User: The target is RNA polymerase subunit sigma-24 from Bacillota.

Target sequence: MRLLIDKKEQEIISRAQDNPGSFAPLYDYYFPKIYNYIYHRVQNTQLAEDLVSETFYKALANIKKFKWQDRSFACWLYTIARNQVIDQFRRQEPLLLDDTKDDLAAPADDNPEEKVLYDVTKEELLKAIKTLSADQQDALLLRFQEDLKIKEIALVLNKNEGAIKALLFRGLKNLRKKLEGGDYNEAV

Starting binder: MSEETIEKLLKHAREFKDEFRGIARRARKRFRGKNPDDRKKFAEELRRAFEELEKEFLEEAKSDDLDEDEQRLFFRMFKRVFRRYLR

A model of the two together, with the target as the first chain:
Amino acid sequence: MRLLIDKKEQEIISRAQDNPGSFAPLYDYYFPKIYNYIYHRVQNTQLAEDLVSETFYKALANIKKFKWQDRSFACWLYTIARNQVIDQFRRQEPLLLDDTKDDLAAPADDNPEEKVLYDVTKEELLKAIKTLSADQQDALLLRFQEDLKIKEIALVLNKNEGAIKALLFRGLKNLRKKLEGGDYNEAV
Amino acid sequence: MSEETIEKLLKHAREFKDEFRGIARRARKRFRGKNPDDRKKFAEELRRAFEELEKEFLEEAKSDDLDEDEQRLFFRMFKRVFRRYLR
Repeated sequence: MRLLIDKKEQEIISRAQDNPGSFAPLYDYYFPKIYNYIYHRVQNTQLAEDLVSETFYKALANIKKFKWQDRSFACWLYTIARNQVIDQFRRQEPLLLDDTKDDLAAPADDNPEEKVLYDVTKEELLKAIKTLSADQQDALLLRFQEDLKIKEIALVLNKNEGAIKALLFRGLKNLRKKLEGGDYNEAV
Repeated sequence: MSEETIEKLLKHAREFKDEFRGIARRARKRFRGKNPDDRKKFAEELRRAFEELEKEFLEEAKSDDLDEDEQRLFFRMFKRVFRRYLR
């Protein structure tokens, strides 16, 4: 099943490399995934909108350079997205435009019926994830939210697979402590 | 698509986004209530503003050598980013 999806994706990407108008299906499929990743790293709606826009325009600008031999398209796209997030945090710009946050809710998935209970639990998880190191946040989000394999995460973070396993293990351990009201003196 | 064309597209995208957010901010101040009528008026005003800005952008984009497919891709991408405003 995944091999057939990859072959269809390869055909779509090849068309987009020759004709930018054919990029639309890739954009539609990956937009919610990339937006969710970015939003959970920056937790600011307007900033996530800016970074997701920059991610896809840079992907469009560089899609002719994409090579299947180096990594999957998903890995390539998440690499661009992660670079945008890192660059944003290096600028150290204050997040001053939160005046509209009450009217402009966080991104919704398309299943609103369980949103009330899910949002309370999800909000606590998001707060806990923000306490982790940047690499731990990336590893956890890419593995469990975006469903990338450890090998793919290693490519995105430019680390070996052992390092990714260690990030996931320590990230989950720290996350459990935070959600259980854990001991803050162990945050070293 | 050339790198120069993409750079022009990125510049237009940023300008369009900033202008639309300004309109949305002013509309939010006018329709601050959360009743259904105010929410409908807010959404209608933003939809209309998006269409007016799209028309202006298309006229300017002709002078920048963006073809129709590039212009339509640009607006498809923008509508997705701002879907919660446009419903």

Every structure and binding outcome discussed here is a computational prediction, not a measurement.

What is the predicted effect of L10R on complex formation?

Model: Complex formation is predicted to be favoured. L10, in the binder's first helix, rests against target Y57. Arginine keeps that contact and adds a salt bridge to target E54, which likely explains the gain. L10R enters the parent sequence.

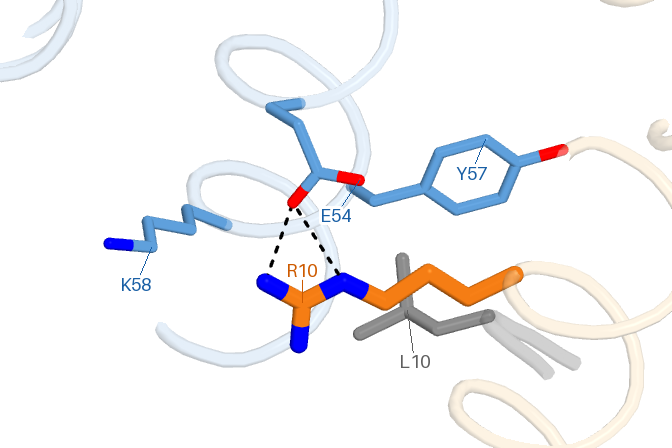
L10R near target E54, Y57 and K58, with the old side chain gray, the new one orange and target residues blue. Throughout, dashed lines are the polar contacts of just the one model drawn; the description keeps to bonds found in a majority of the models.

User: Does combining K17M, R21H and F74L enhance affinity over the parent sequence?

Model: Yes, predicted affinity is enhanced. Binder K17 gives up its salt bridge to target D50, R21 loses its links to target Q46, E49 and D50, and F74 no longer grazes target Y57. None of the replacements makes a lasting contact. However, the binder shifts, bringing its M1 against target L60, with a backbone hydrogen bond, and its I6 against target Y57. The new seating may outweigh the losses, though no single substitution can be credited. All three are kept.

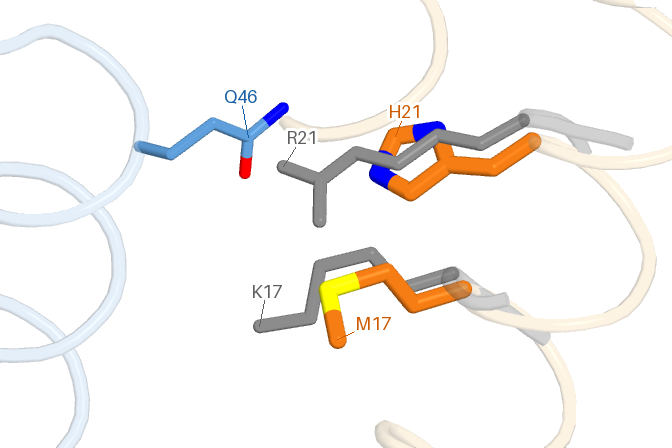
R21H and K17M near target Q46, with the old binder superimposed on the new placement.

User: True or false: the D69H variant binds less tightly than the parent sequence.

Model: True, it is predicted to bind far less tightly. D69, in the binder's third helix, hydrogen-bonds to N19 and touches G21 and S22 in a target loop. With histidine, no reliable complex emerges, perhaps because the ring fits this loop poorly. D69 stays.

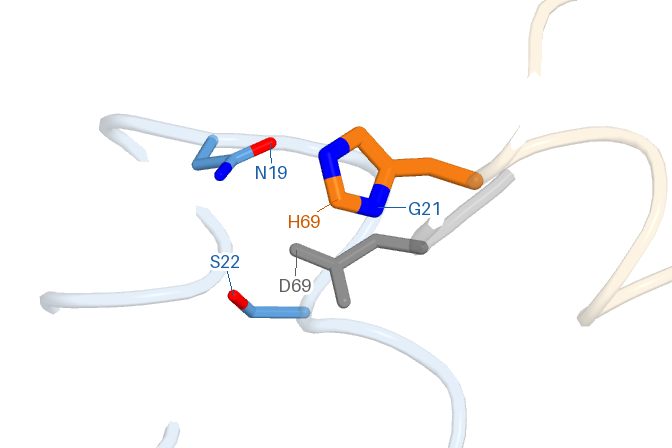
D69H beside target N19, G21 and S22.

User: Does R76E make this a weaker binder?

Model: Yes, a much weaker one in the model. Binder R76 lies against target Y27 and forms a salt bridge with target D28. Glutamate touches both but puts negative charge beside D28. Repulsion is the likely cost, even though binder R80 takes over the salt bridge. The substitution is dropped.

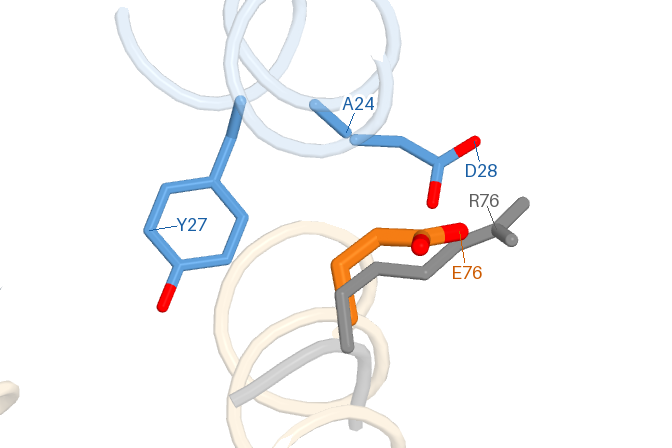
R76E beside target A24, Y27 and D28.

User: What's the binding verdict on R84E?

Model: Unfavorable, with far weaker predicted binding. R84, late in the binder's third helix, pairs with target E49. Glutamate would face that acid with a like charge, which may be why the variant finds no dependable placement. R84 stays.

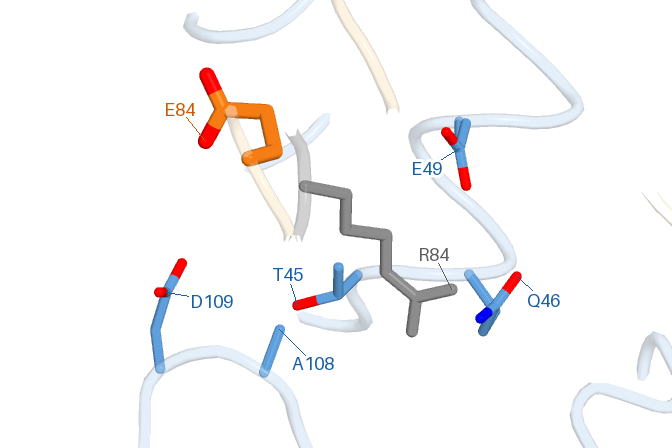
R84E, overlaid on the parent complex, near target T45, Q46, E49, A108 and D109.

User: I only have budget for variants that improve binding. Does D69E with E70D and R87K qualify?

Model: It doesn't; predicted binding falls steeply. Binder E69 hydrogen-bonds to target N19 and S22, and D70 to the backbone of target G21, which E70 only brushed. Position 87 has no stable contact either way. But the binder moves, losing the M1 backbone bond and L73 contact with target L60, and the I6 contact with target Y57. The added hydrogen bonds apparently cannot compensate, and the set is discarded.

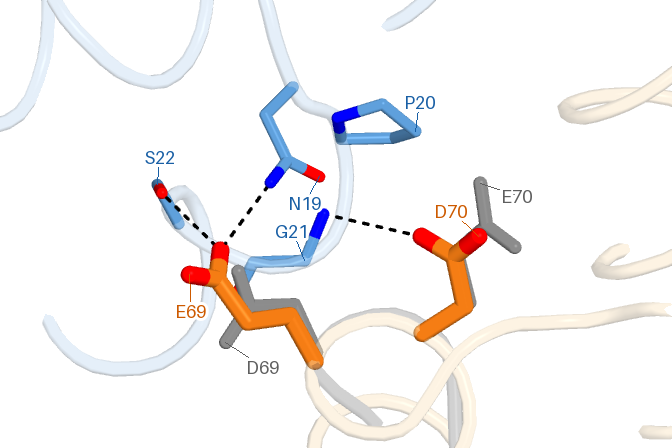
D69E and E70D beside target N19, P20, G21 and S22.

User: How should M1S affect complex formation?

Model: Complex formation is predicted to be disfavoured. Binder M1 nestles against target P20 and L60, while serine holds neither and loses the backbone bond. Binder I6 also leaves target Y57, and L73 leaves target L60, suggesting that methionine steadies this whole hydrophobic patch. M1 stays.

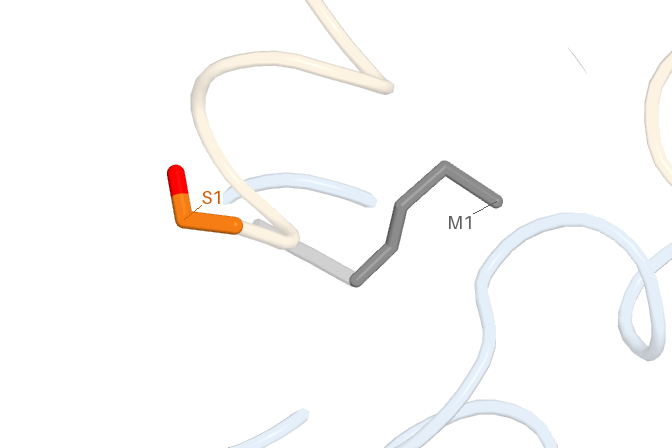
M1S, with the old binder superimposed on the new placement and no target residue close enough to draw.

User: Does the E70L candidate show enhanced affinity?

Model: No, computed affinity is diminished. Binder E70 skims target G21, whereas leucine leans on target P20. Contacts with target E49 and Y35 appear elsewhere, but binder M1 loses its backbone bond to target L60, and D69 leaves target S22. Leucine may disturb M1, which also uses P20. E70 stays.

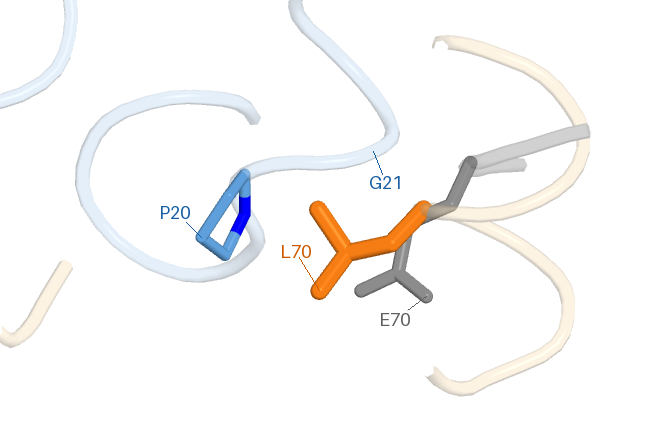
E70L beside target P20 and G21.

User: True or false: L9D, K34F and L73G together loosen binding.

Model: True, predicted binding is far looser, with no credible complex. In the parent sequence, L9 only grazes target Y57 and L60, and loop residue K34 grazes target D110, but L73 sits among target F23, A24, Y27 and L60. Glycine removes that side chain and tends to destabilize helices, so L73G is the leading suspect, although it is not isolated. None is kept.

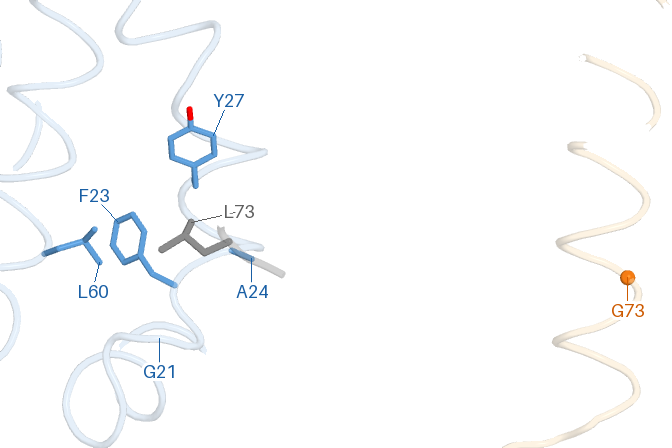
L73G, overlaid on the parent complex, among target G21, F23, A24, Y27 and L60.

User: Would L9M, E70W and R84Q give a weaker binder?

Model: Yes, much weaker by prediction. Binder M9 remains marginal at target Y57. W70 reaches target P20 and, as with leucine there, the M1 backbone bond disappears. Q84 touches target F31 and Y35 but forfeits the salt bridge to E49. Either loss could contribute, and the parent sequence stands.

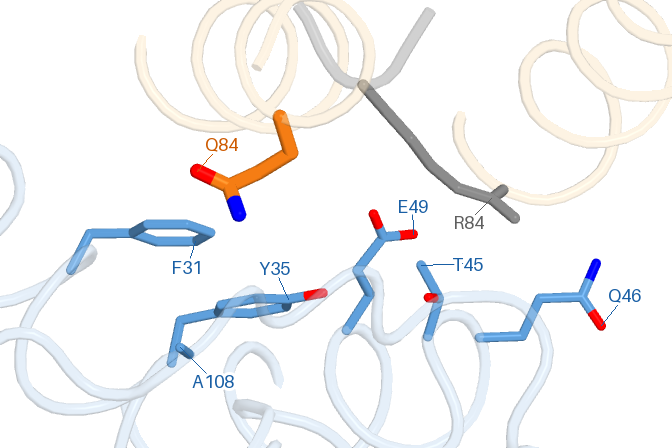
R84Q near target F31, Y35, T45, Q46, E49 and A108.

User: What's the verdict on R84K?

Model: Unfavorable: modelled binding is far weaker. Lysine preserves the salt bridge to target E49, and only binder D69's contact with target S22 is lost, so the contacts don't explain so large a drop. Arginine's reach and broad hydrogen-bonding head may matter beyond its charge. R84 is retained.

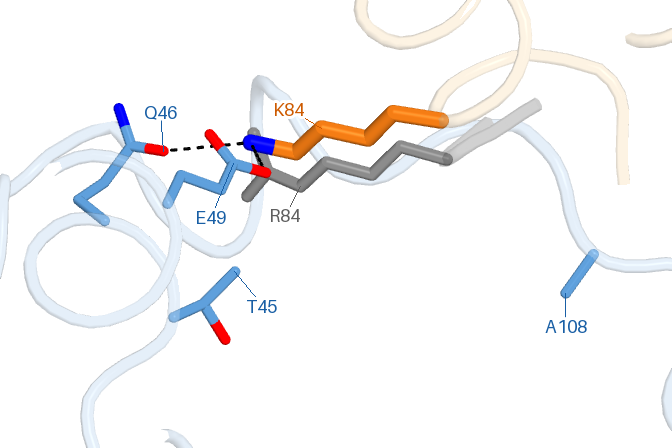
R84K near target T45, Q46, E49 and A108.

User: Does L9V with R87E earn a place in my budget?

Model: It doesn't; expected binding drops sharply. Valine, like leucine, only skims target Y57, and binder position 87 still has no lasting partner. The M1 backbone bond to target L60 and the D69 contact with target S22 vanish, but the cause of such a large decline is unclear. Neither substitution is kept.

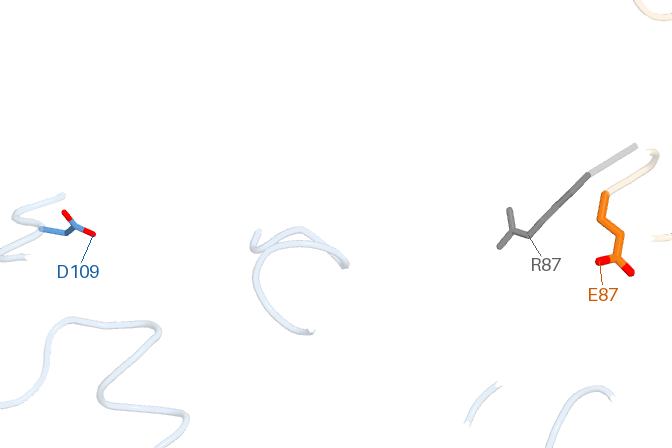
R87E near target D109.

User: What do R10M and K34D do to complex formation?

Model: It is predicted to be strongly disfavoured, and no trustworthy arrangement appears. Methionine cannot reproduce binder R10's salt bridge to target E54, and D34 could put an acid near target D110, which K34 brushes. Both are plausible causes, and both substitutions are dropped.

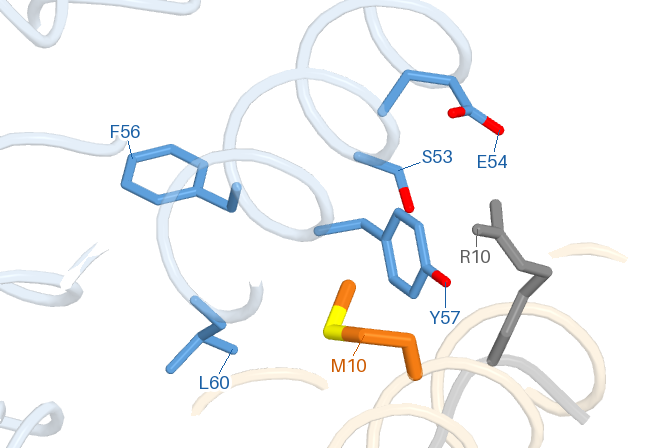
R10M near target S53, E54, F56, Y57 and L60.

User: Is affinity enhanced by R25Y, R28Q and M77Q together?

Model: No, predicted affinity is greatly diminished, and the binder's placement becomes uncertain. Binder R25 forms a salt bridge with target D103, R28 has no firm partner, and M77 lies against target Y27 and Y57. Losing the charge pair or putting a polar amide between those rings could each hurt. The parent sequence is unchanged.

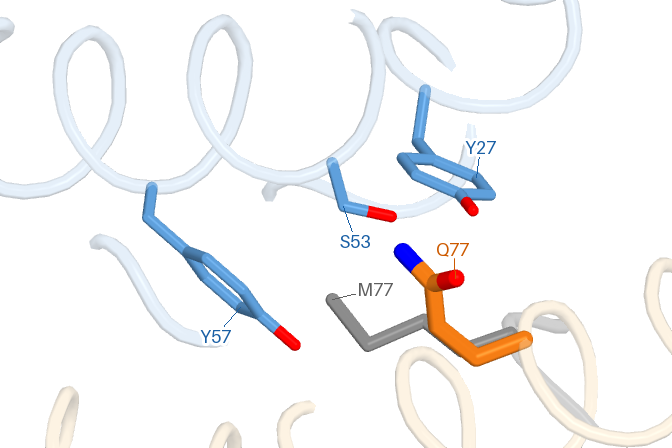
M77Q, overlaid on the parent complex, near target Y27, S53 and Y57.

User: True or false: the candidate with R76F and R80N binds less tightly.

Model: False; it is predicted to bind more tightly. Binder F76 lies against target A24 and D28, giving up arginine's salt bridge, while N80 keeps R80's contacts with target Y27 and F31. Binder R83 now pairs with target D28, R14 with D50, and H21 hydrogen-bonds to E49. Position 76 therefore seems not to need a positive charge, at least when a neighbor serves D28. The substitutions share the credit, and both join the parent sequence.

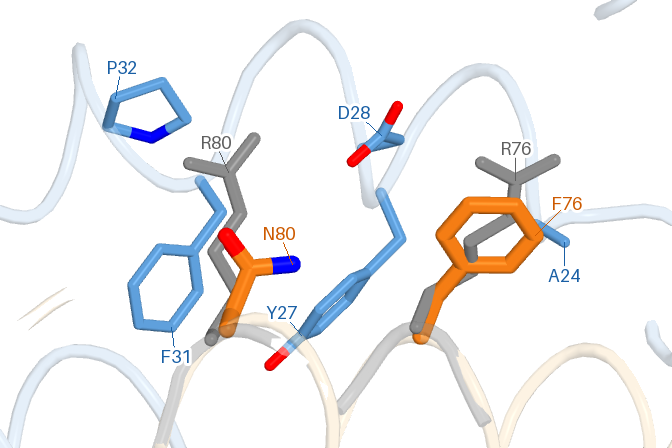
R80N and R76F near target A24, Y27, D28, F31 and P32.

User: Does N80K then weaken the binder?

Model: Yes, it is predicted to be far weaker, with no well-defined complex. Binder N80 sits against target Y27 and F31. Arginine occupied this spot earlier, so length or charge alone is a doubtful explanation. Lysine may suit these rings less than a flat amide or guanidinium group, or fit poorly alongside binder F76. N80 stays.

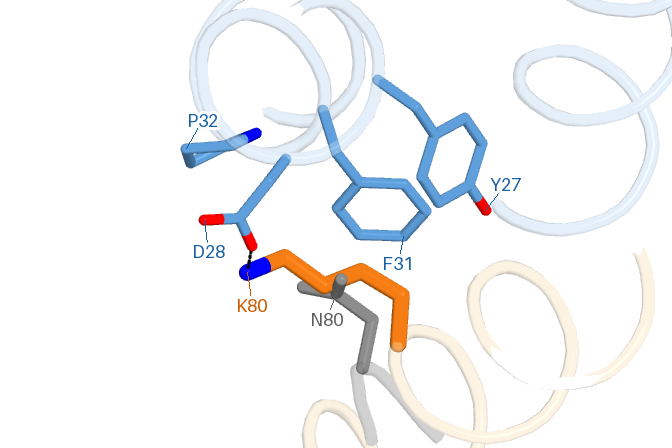
N80K near target Y27, D28, F31 and P32.

User: And the verdict on L9Y, R25Y and R28N?

Model: Unfavorable: predicted binding is much weaker, without a convincing complex. Binder L9 lightly touches target Y57 and L60, and neither R25 nor R28 has a stable contact in this parent sequence, so lost contacts explain little. Tyrosine might crowd position 9, or removing positive charge might reduce attraction to nearby target acids. None is kept.

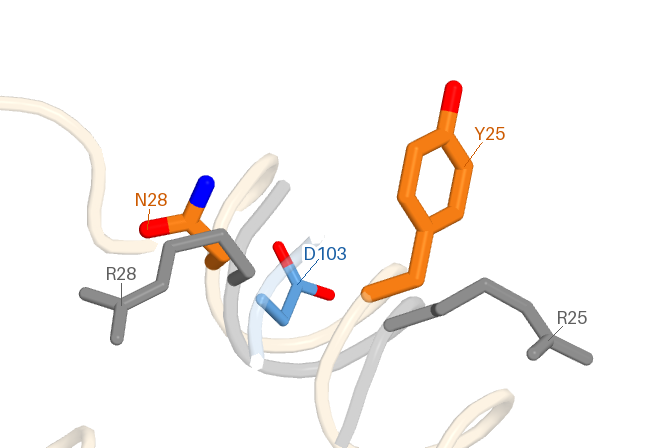
R28N and R25Y, overlaid on the parent complex, near target D103.

User: Which design is best overall, and what does this target want?

Model: The best carries L10R, K17M, R21H, F74L, R76F and R80N, and is predicted to bind far better than the start, with a confidently modelled interface.

Final binder: MSEETIEKLRKHAREFMDEFHGIARRARKRFRGKNPDDRKKFAEELRRAFEELEKEFLEEAKSDDLDEDEQRLLFFMFKNVFRRYLR

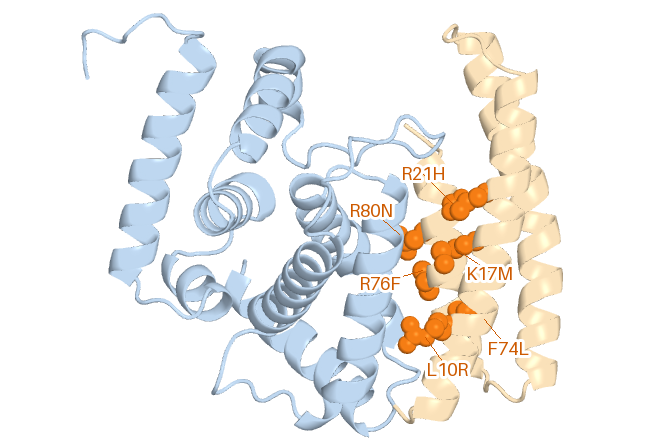
The final complex, with the target pale blue, the binder pale orange and side chains that differ from the start as orange spheres.

The predictions favor hydrophobic side chains at binder positions 1, 6, 73 and 77, covering target P20, F23, A24, Y27, Y57 and L60. Around that patch, they favor arginines facing acids: binder R10 with target E54, R14 with D50, R83 with D28 and R84 with E49. Position 10 gains from arginine on its own, and at 84 even lysine falls short. They also favor aspartate at binder 69 beside target N19, and phenylalanine at 76 together with asparagine at 80 along target A24, Y27, D28 and F31.

They disfavor acids facing target D28 or E49, serine at binder position 1, histidine at 69, leucine at 70 and lysine at 80. New contacts appear to be a poor trade when they loosen the binder's hold on target L60.